# Nanobody mutations at the surface of a PadR family regulator

The nanobody covered two helical stretches and a short adjoining loop on its target, a PadR family transcriptional regulator from Chloroflexota. This surface mixed hydrophobic side chains with acidic and basic ones.

Target sequence: MKQDASRPGRESPEGRNSQSQMGQMRKGTTTLAILYLLADLGEPIHGYRIIRELEARSQGIFEFKEGLIYPRLHQMEQEGLLKSRWEGKHGTRRRKLYTITDKGRRQLEAELRQWEAFRQGMSLLLGLENAPS

Starting nanobody: QWQLVESGGGLVQAGGSLRLSCTASGFTFSIYRMGWYRQTAGNEREWVAFIRLSGNTYYADSVKGRFTISRDNAKNTVYLQMNSLKPEDTAVYYCAASDRLRPGDLHWGQGTPVTVSS

The two are predicted to dock like this:
């Protein structure tokens, strides 16, 4: 898998985000998905690669728009869950590369435990308890 | 605090097989990428195989098709199944846990020696 040096997209596109309900992540799970991806890849990656990877790994079931993902990355950085650095020269295309922090890994562990408990609880409630894997 | 303990190394005839194990403690194994490296006398450690949290595996060209990396998160253990061994596979094999690409960010085990006689 190769890393790309593409420019980050625009922030805050407006007025076009009320489309498919099937494309939206459940509330509260976007942080888990981003943390897992960064831990799994283990390399600094820029925001557009995060979006592409999340969409590919979910096989298009979820839609990850720039206007939702970039503010989330900013918030996660403010919380210390990830860190970033600029790559590229001033006056040319620059991109922000993201890496998970130790705090981010601790949050990932906690979020995974909570997700697994939720998934198991819902499977029991929905009569799906015998599903494989 | 982080401990990685390799085992399973030894002397084996060319064409033979060995299975290396690496047991981890002191950290949450399931959320770290795991790898195997090897080192011959007088040389730098070279990457052999790598496994991501997702289960995706990656191999150096020199071992592709002969070696298989796997992990068992319930046992905090990563394995290297080495088949069709060659004398050039002789090395000390190291297990590593990594959350970064740079070598300075790796947590290393003590190593397990493997000797493949011709």
């Amino acid at each position: 898998m190769k890393q790309d040096a593409s420019r980050p997209g625009r922030e805050s596109p407006e007025g076009r985000n009320s489309q498919s309900q099937m494309g939206q992540m459940r509330k509260g799970t976007t942080t888990l998905a981003i943390l897992y991806l960064l831990a799994d890849l283990g390399e600094p990656i820029h925001g557009y690669r995060i979006i592409r990877e999340l969409e590919a790994r979910s096989q298009g079931i979820f839609e990850f728009k720039e206007g939702l993902i970039y503010p989330r990355l900013h918030q996660m950085e403010q919380e210390g869950l990830l860190k970033s650095r600029w790559e590229g020269k001033h006056g040319t295309r620059r991109r922000k590369l993201y890496t998970i922090t130790d705090k981010g890994r601790r949050q990932l562990e906690a979020e995974l435990r909570q997700w697994e408990a939720f998934r198991q609880g819902m499977s029991l409630l929905l009569g799906l308890e015998n599903a494989p894997s | 605090q982080w401990q990685l303990v390799e085992s399973g190394g030894g002397l084996v005839q060319a064409g033979g097989s060995l299975r290396l194990s690496c047991t981890a403690s002191g950290f949450t194994f399931s959320i770290y990428r795991m790898g195997w490296y090897r080192q011959t006398a007088g040389n730098e450690r070279e990457w052999v195989a790598f496994i991501r949290l997702s289960g995706n595996t990656y191999y150096a060209d020199s071992v592709k098709g002969r070696f298989t990396i796997s992990r068992d998160n319930a046992k905090n253990t990563v394995y290297l199944q080495m088949n069709s061994l060659k004398p050039e596979d002789t090395a000390v094999y190291y297990c590593a846990a990594s959350d970064r690409l740079r070598p300075g960010d790796l947590h290393w085990g003590q190593g397990t020696p493997v000797t493949v006689s011709s």

All structures and outcomes here were computed, so the effects are plausible but remain untested by experiment. Residues are numbered sequentially along each chain, not by an antibody scheme.

In the starting model, the binder's CDR1 lay against one helix, with Thr28 hydrogen bonding to target Glu109, and Ile31 and Tyr32 resting on target Arg105. In CDR2, Arg52, Leu53 and Ser54 gathered around target Asp40 on the other helix. In CDR3, Asp99 formed a salt bridge with target Arg105, and Leu101 touched Glu43 in the target's loop. Each mutant was built from, and compared with, the best design so far, called the incumbent.

1. R52F came out behind in the prediction. Binder Arg52 had lain against target Asp40 and Leu41, close to the like charge of Arg57. Phenylalanine removed that possible repulsion, but the mutant could not be placed reliably, suggesting that a long polar side chain beside Asp40 mattered more.

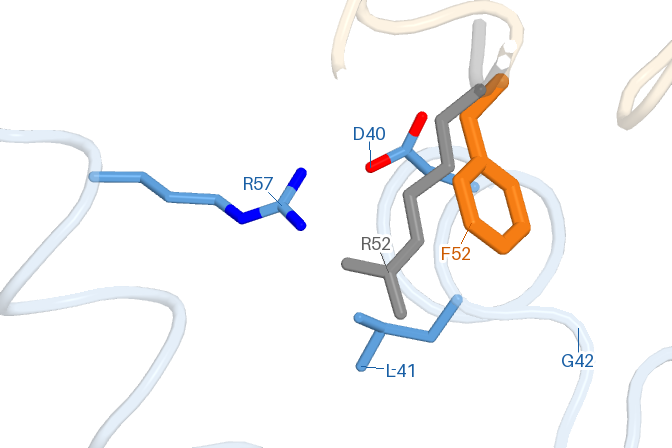
R52F overlaid on the earlier pose, with the old side chain gray, the new one orange, and target Asp40, Leu41 and Arg57 blue. Throughout, dashed lines are the polar contacts of just the one model drawn; the text follows the consensus of the predictions, so the two can differ.

2. T28Y/L53W/L101V was a poorer predicted binder. It altered the binder's contacts in all three CDRs: Thr28 with target Glu109, Leu53 with target Tyr36, Ala39 and Asp40, and Leu101 with target Glu43. The new aromatic rings may have been too bulky, but no dependable pose emerged and no single mutation could be blamed.

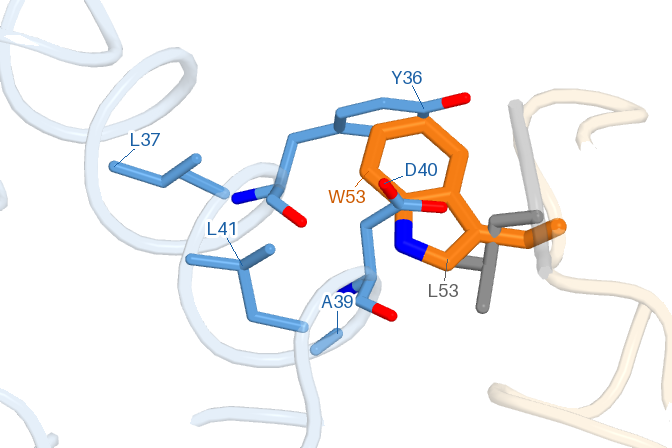
L53W overlaid on the earlier pose, beside target Tyr36, Ala39 and Asp40.

3. L53M was expected to help, and the mutant became the incumbent. Like leucine, Met53 lay against target Tyr36, Ala39 and Asp40 and made a backbone hydrogen bond to Asp40, while binder Ile31 gained contact with target Glu109. The flexible, unbranched methionine perhaps settled more easily against the helix.

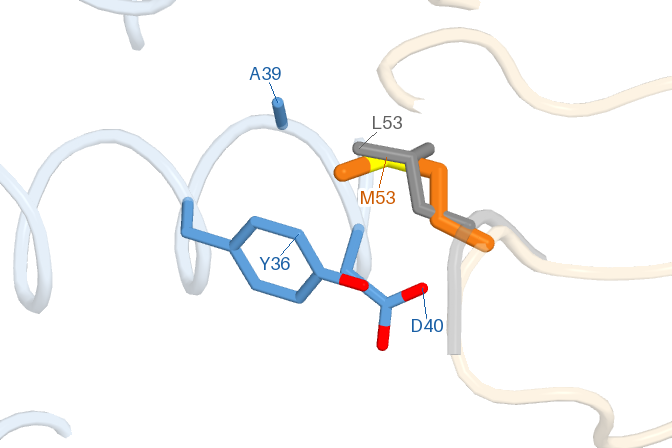
L53M beside target Tyr36, Ala39 and Asp40.

4. S30R came out about level in the prediction and was not kept. Ser30 in CDR1 had only grazed target Leu112, whereas arginine lay against it and formed a salt bridge with target Glu116. An exposed ion pair may barely repay the cost of shedding water and ordering a long side chain.

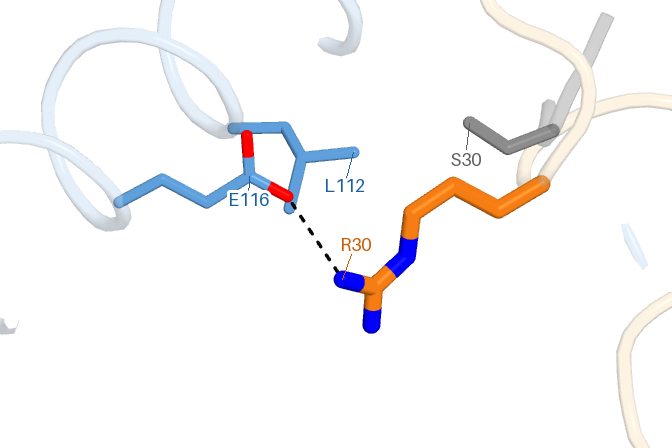
S30R beside target Leu112 and Glu116.

5. S30R/R33N was superior by the score, and both mutations were carried forward. Arg30 again paired with target Glu116. Also in CDR1, Arg33 had hydrogen bonded to the backbone of target Leu41, and Asn33 bonded to that of Asp40 instead. Since S30R alone had made little difference, the gain pointed to R33N, by itself or together with Arg30. A compact, neutral amide probably suited this stretch of backbone.

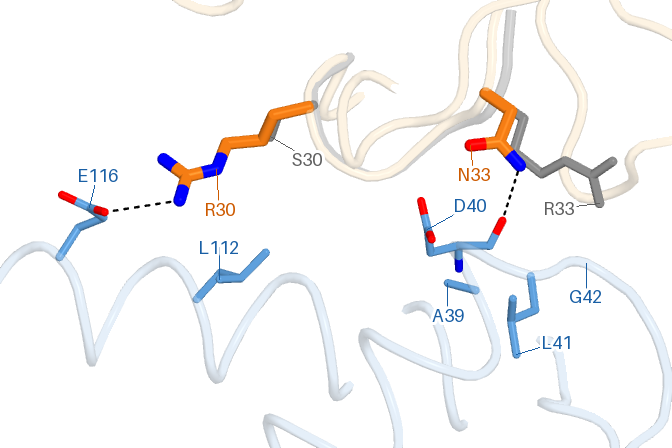
R33N and S30R with target Asp40, Leu41, Leu112 and Glu116.

6. Y32D was expected to hurt badly. Tyr32 in CDR1 had rested on target Arg105, and with aspartate there was no trustworthy pose. Although an acid can pair with arginine, this site seemed to need the broad face of the ring.

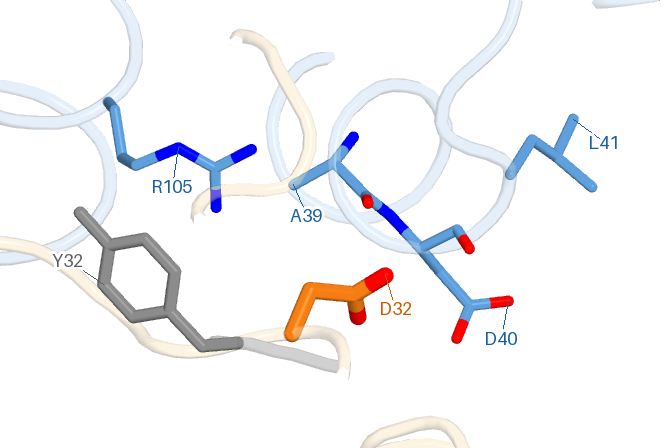
Y32D overlaid on the earlier pose, near target Ala39, Asp40, Leu41 and Arg105.

7. R30F/I31K/R52Y fell far behind in the prediction. It removed the binder's charge opposite target Glu116, put lysine where Ile31 had touched target Leu108 and Glu109, and replaced the arginine beside target Asp40 with a ring. Any of these could have been costly, and the uncertain placement left them unresolved.

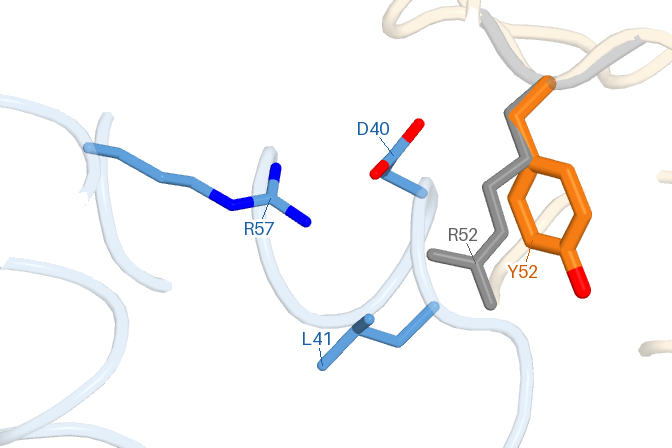
R52Y overlaid on the earlier pose, near target Asp40, Leu41 and Arg57.

8. N33P/M53L/N56S was a much poorer predicted binder. Proline lacked the amide with which Asn33 had bonded to the backbone of target Asp40, and M53L undid an earlier gain; binder Asn56 had made no lasting contact. Proline may also have distorted CDR1, but there was no reliable pose to show it.

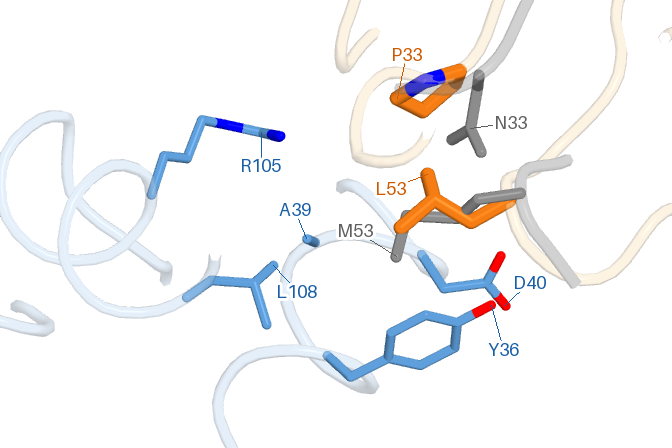
M53L and N33P with target Tyr36, Ala39, Asp40 and Arg105.

9. S98G came out ahead in the prediction and joined the incumbent. Neither serine nor glycine at this CDR3 position held a steady contact with the target, but neighboring Asp99 now touched target Gly42. The benefit was presumably indirect, with glycine allowing the loop a better-fitting conformation.

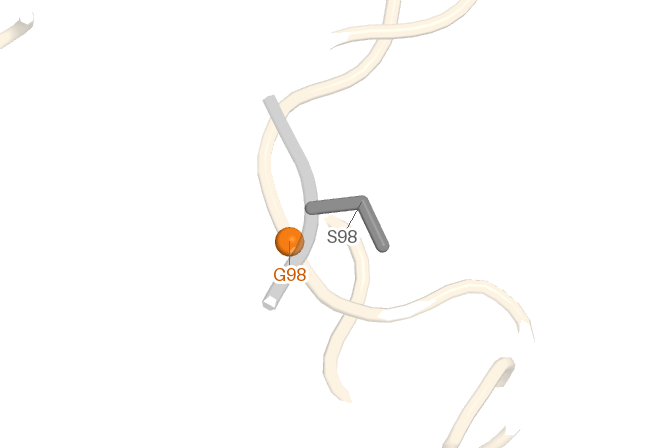
S98G, with no target residue near enough to be drawn.

10. D99W was far inferior by the score. Binder Asp99 had touched target Gly42 and paired with Arg105; tryptophan lay against target Asp102 and Arg105 but could form no salt bridge. The pose shifted, and although binder Thr28 gained a backbone hydrogen bond to target Glu109, CDR1 lost the Ile31 backbone bond and Tyr32 contact with target Arg105, as well as the Asn33 bond to target Ala39. The salt bridge had probably helped hold the interface in register.

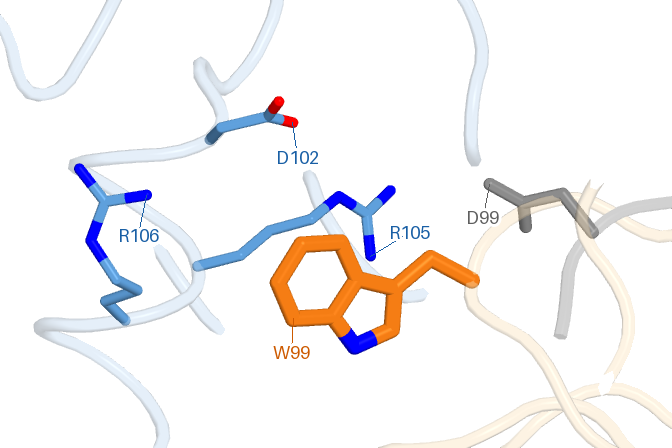
D99W with the old binder overlaid on the new pose, near target Asp102, Arg105 and Arg106.

11. With R30K/I31F, predicted binding was much poorer. Lys30 paired with target Glu116, whereas the incumbent's Arg30 rested on target Leu112. Phe31 kept the backbone bond to target Arg105 but left Leu108 for Leu112 and Arg113. Binder Tyr32 gained a hydrogen bond to target Glu109, but Thr28 lost its hold on that residue and Met53 its packing against target Asp40. The larger ring may have displaced its neighbors, though it was not tested alone.

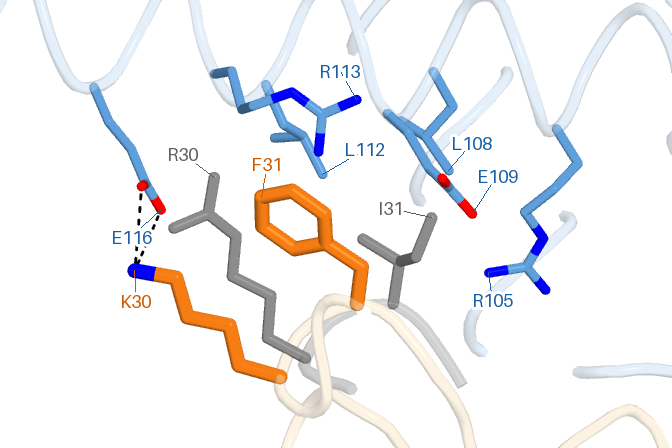
I31F and R30K with target Leu108, Glu109, Leu112, Arg113 and Glu116.

12. R52V was expected to hurt. Arginine had spanned target Asp40 and Leu41, while valine touched only Asp40. The short, nonpolar side chain apparently lacked the reach, and it offered no charge to complement the aspartate.

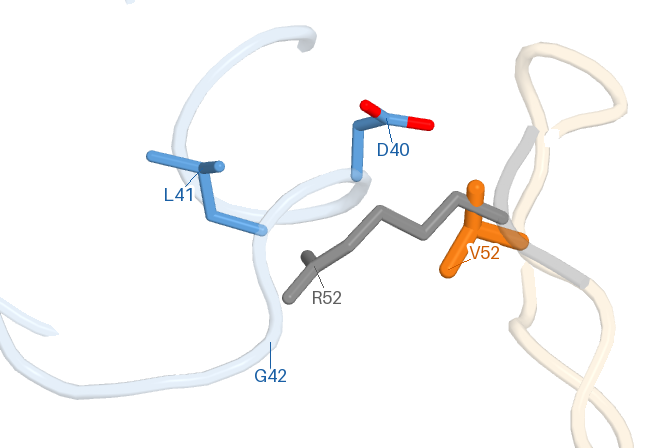
R52V beside target Asp40, Leu41 and Gly42.

13. M53E came out far behind in the prediction. Methionine had covered target Tyr36, Ala39 and Asp40, and the glutamate mutant found no convincing placement. A carboxylate was probably unwelcome on a partly hydrophobic patch that already held an acid.

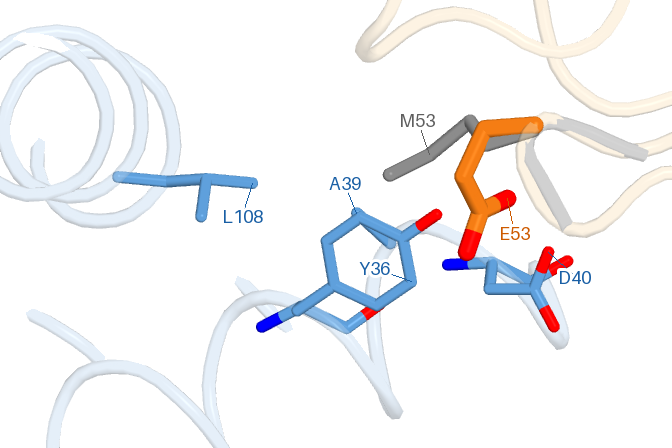
M53E overlaid on the earlier pose, near target Tyr36, Ala39, Asp40 and Leu108.

14. R30N/I31L/S54R was inferior by the score. Asn30 only brushed target Leu112, where arginine had rested, while Leu31 kept isoleucine's contacts and added target Tyr36 and Leu112. Arg54 lay against target Tyr36, Asp40 and Arg57, but gave up serine's side-chain hydrogen bond to Asp40 and brought like charges together. Those costs may have outweighed the extra packing, although the three effects could not be separated.

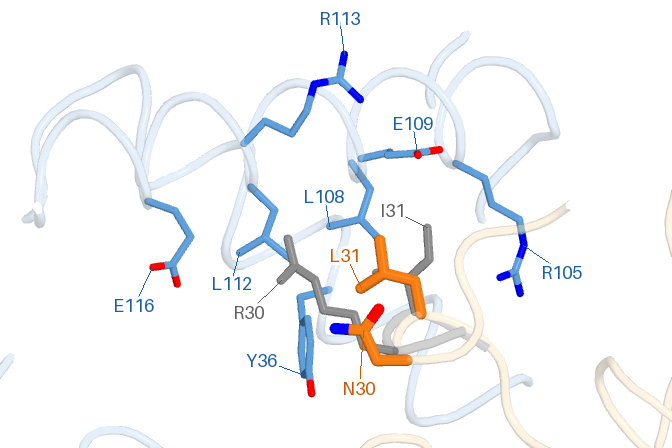
I31L and R30N with target Tyr36, Arg105, Leu108, Glu109 and Leu112.

15. M53V made a much poorer predicted binder. Valine kept the contacts with target Tyr36 and Asp40 but lost Ala39, while binder Ile31 gained packing against target Arg105. A short, beta-branched side chain may have filled the site poorly, though so modest a change in contacts hardly explained so large a drop.

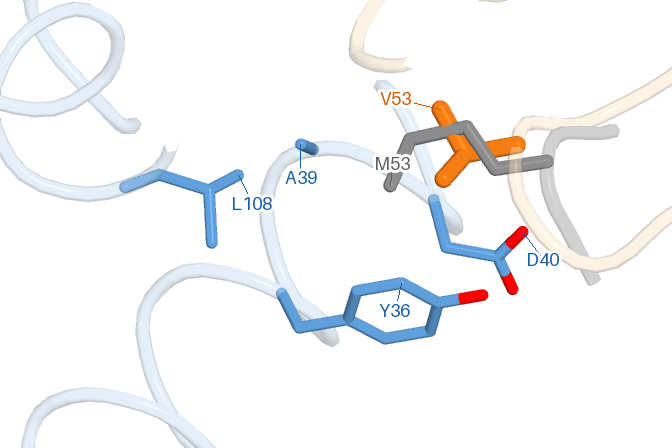
M53V beside target Tyr36, Ala39, Asp40 and Leu108.

16. N33D/R52K was expected to hurt severely. Asn33 had hydrogen bonded to the backbone of target Ala39 and Asp40, whereas Asp33 lost those bonds and set a negative charge beside Asp40. Lys52 bonded to the backbone of target Asp40 but lacked arginine's packing. Binder Met53 also lost its backbone bond to target Asp40, and Asp99 its contact with target Gly42. Repulsion between the acids was a plausible cause, but lysine may have contributed.

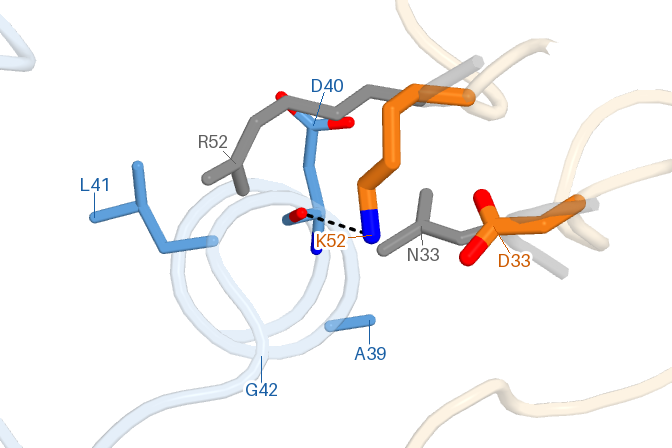
R52K and N33D with target Ala39, Asp40, Leu41 and Gly42.

17. R52G finished behind the incumbent in the prediction. Glycine scarcely reached target Asp40 and lost Leu41 altogether. Taken with the phenylalanine and valine mutants, this suggested that the position benefited from arginine's combination of length and a charged tip.

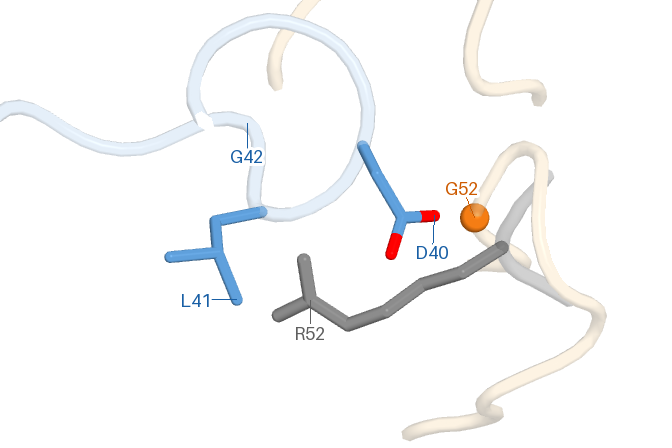
R52G beside target Asp40, Leu41 and Gly42.

18. N56S/Y58N/L101Y was a better predicted binder and became the incumbent. Positions 56 and 58 in CDR2 had no persistent target contact before or after, and Tyr101 lay against target Glu43 as leucine had. Binder Ile31 gained packing against target Arg105, while binder Arg52 lost its packing against target Leu41. Tyrosine may have suited the polar loop better, but the contacts did not reveal which mutation mattered.

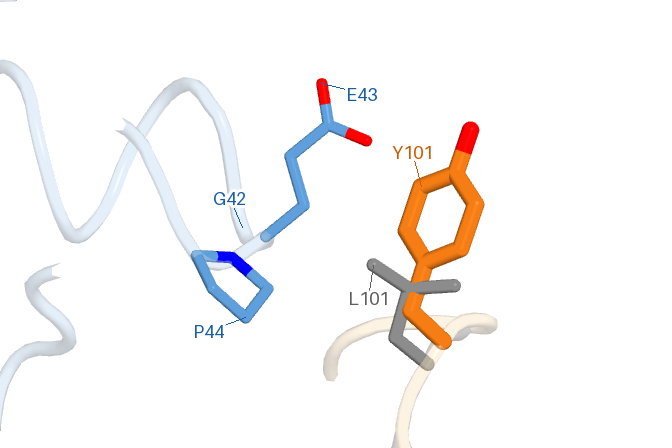
L101Y beside target Gly42, Glu43 and Pro44.

The best design overall was this last mutant, which carried S30R/R33N/L53M/N56S/Y58N/S98G/L101Y. It came out far ahead of the starting nanobody in the prediction, and its interface was modelled with moderate confidence.

Final nanobody: QWQLVESGGGLVQAGGSLRLSCTASGFTFRIYNMGWYRQTAGNEREWVAFIRMSGSTNYADSVKGRFTISRDNAKNTVYLQMNSLKPEDTAVYYCAAGDRYRPGDLHWGQGTPVTVSS

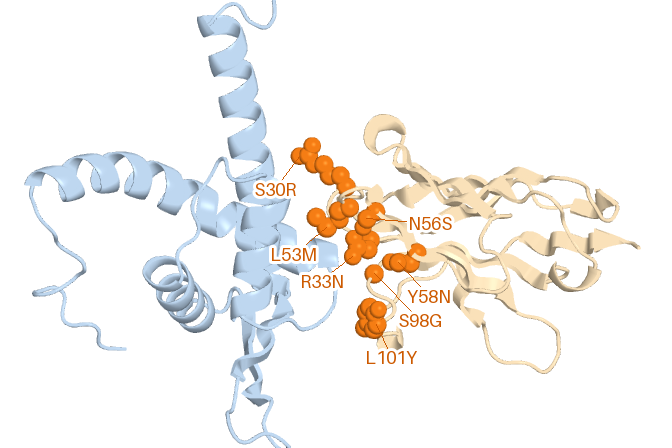
The whole final complex, with the target pale blue, the binder pale orange and the side chains that differ from the start as orange spheres.

The predictions favored a binder that held both Asp40 and Arg105 of the target. Around Asp40, they preferred a small neutral amide at binder position 33 to bond with the target backbone, arginine at 52, and a flexible hydrophobic methionine at 53, with Ser54 supplying hydrogen bonds. Around Arg105, they favored keeping the binder's aliphatic Ile31, aromatic Tyr32 and acidic Asp99, with Thr28 bonded to target Glu109 nearby. Glycine at binder position 98 was expected to help without a steady contact of its own, whereas Arg30, Ser56, Asn58 and Tyr101 came out ahead only in combinations.

The predictions argued against acids at binder positions 32 and 53, and probably 33, all near target Asp40. They also disfavored replacing Arg52, shortening Met53, or trading the Asp99 salt bridge for a bulky ring. Larger aromatics at 28, 31 and 53 were suspect too, although each appeared only alongside other mutations.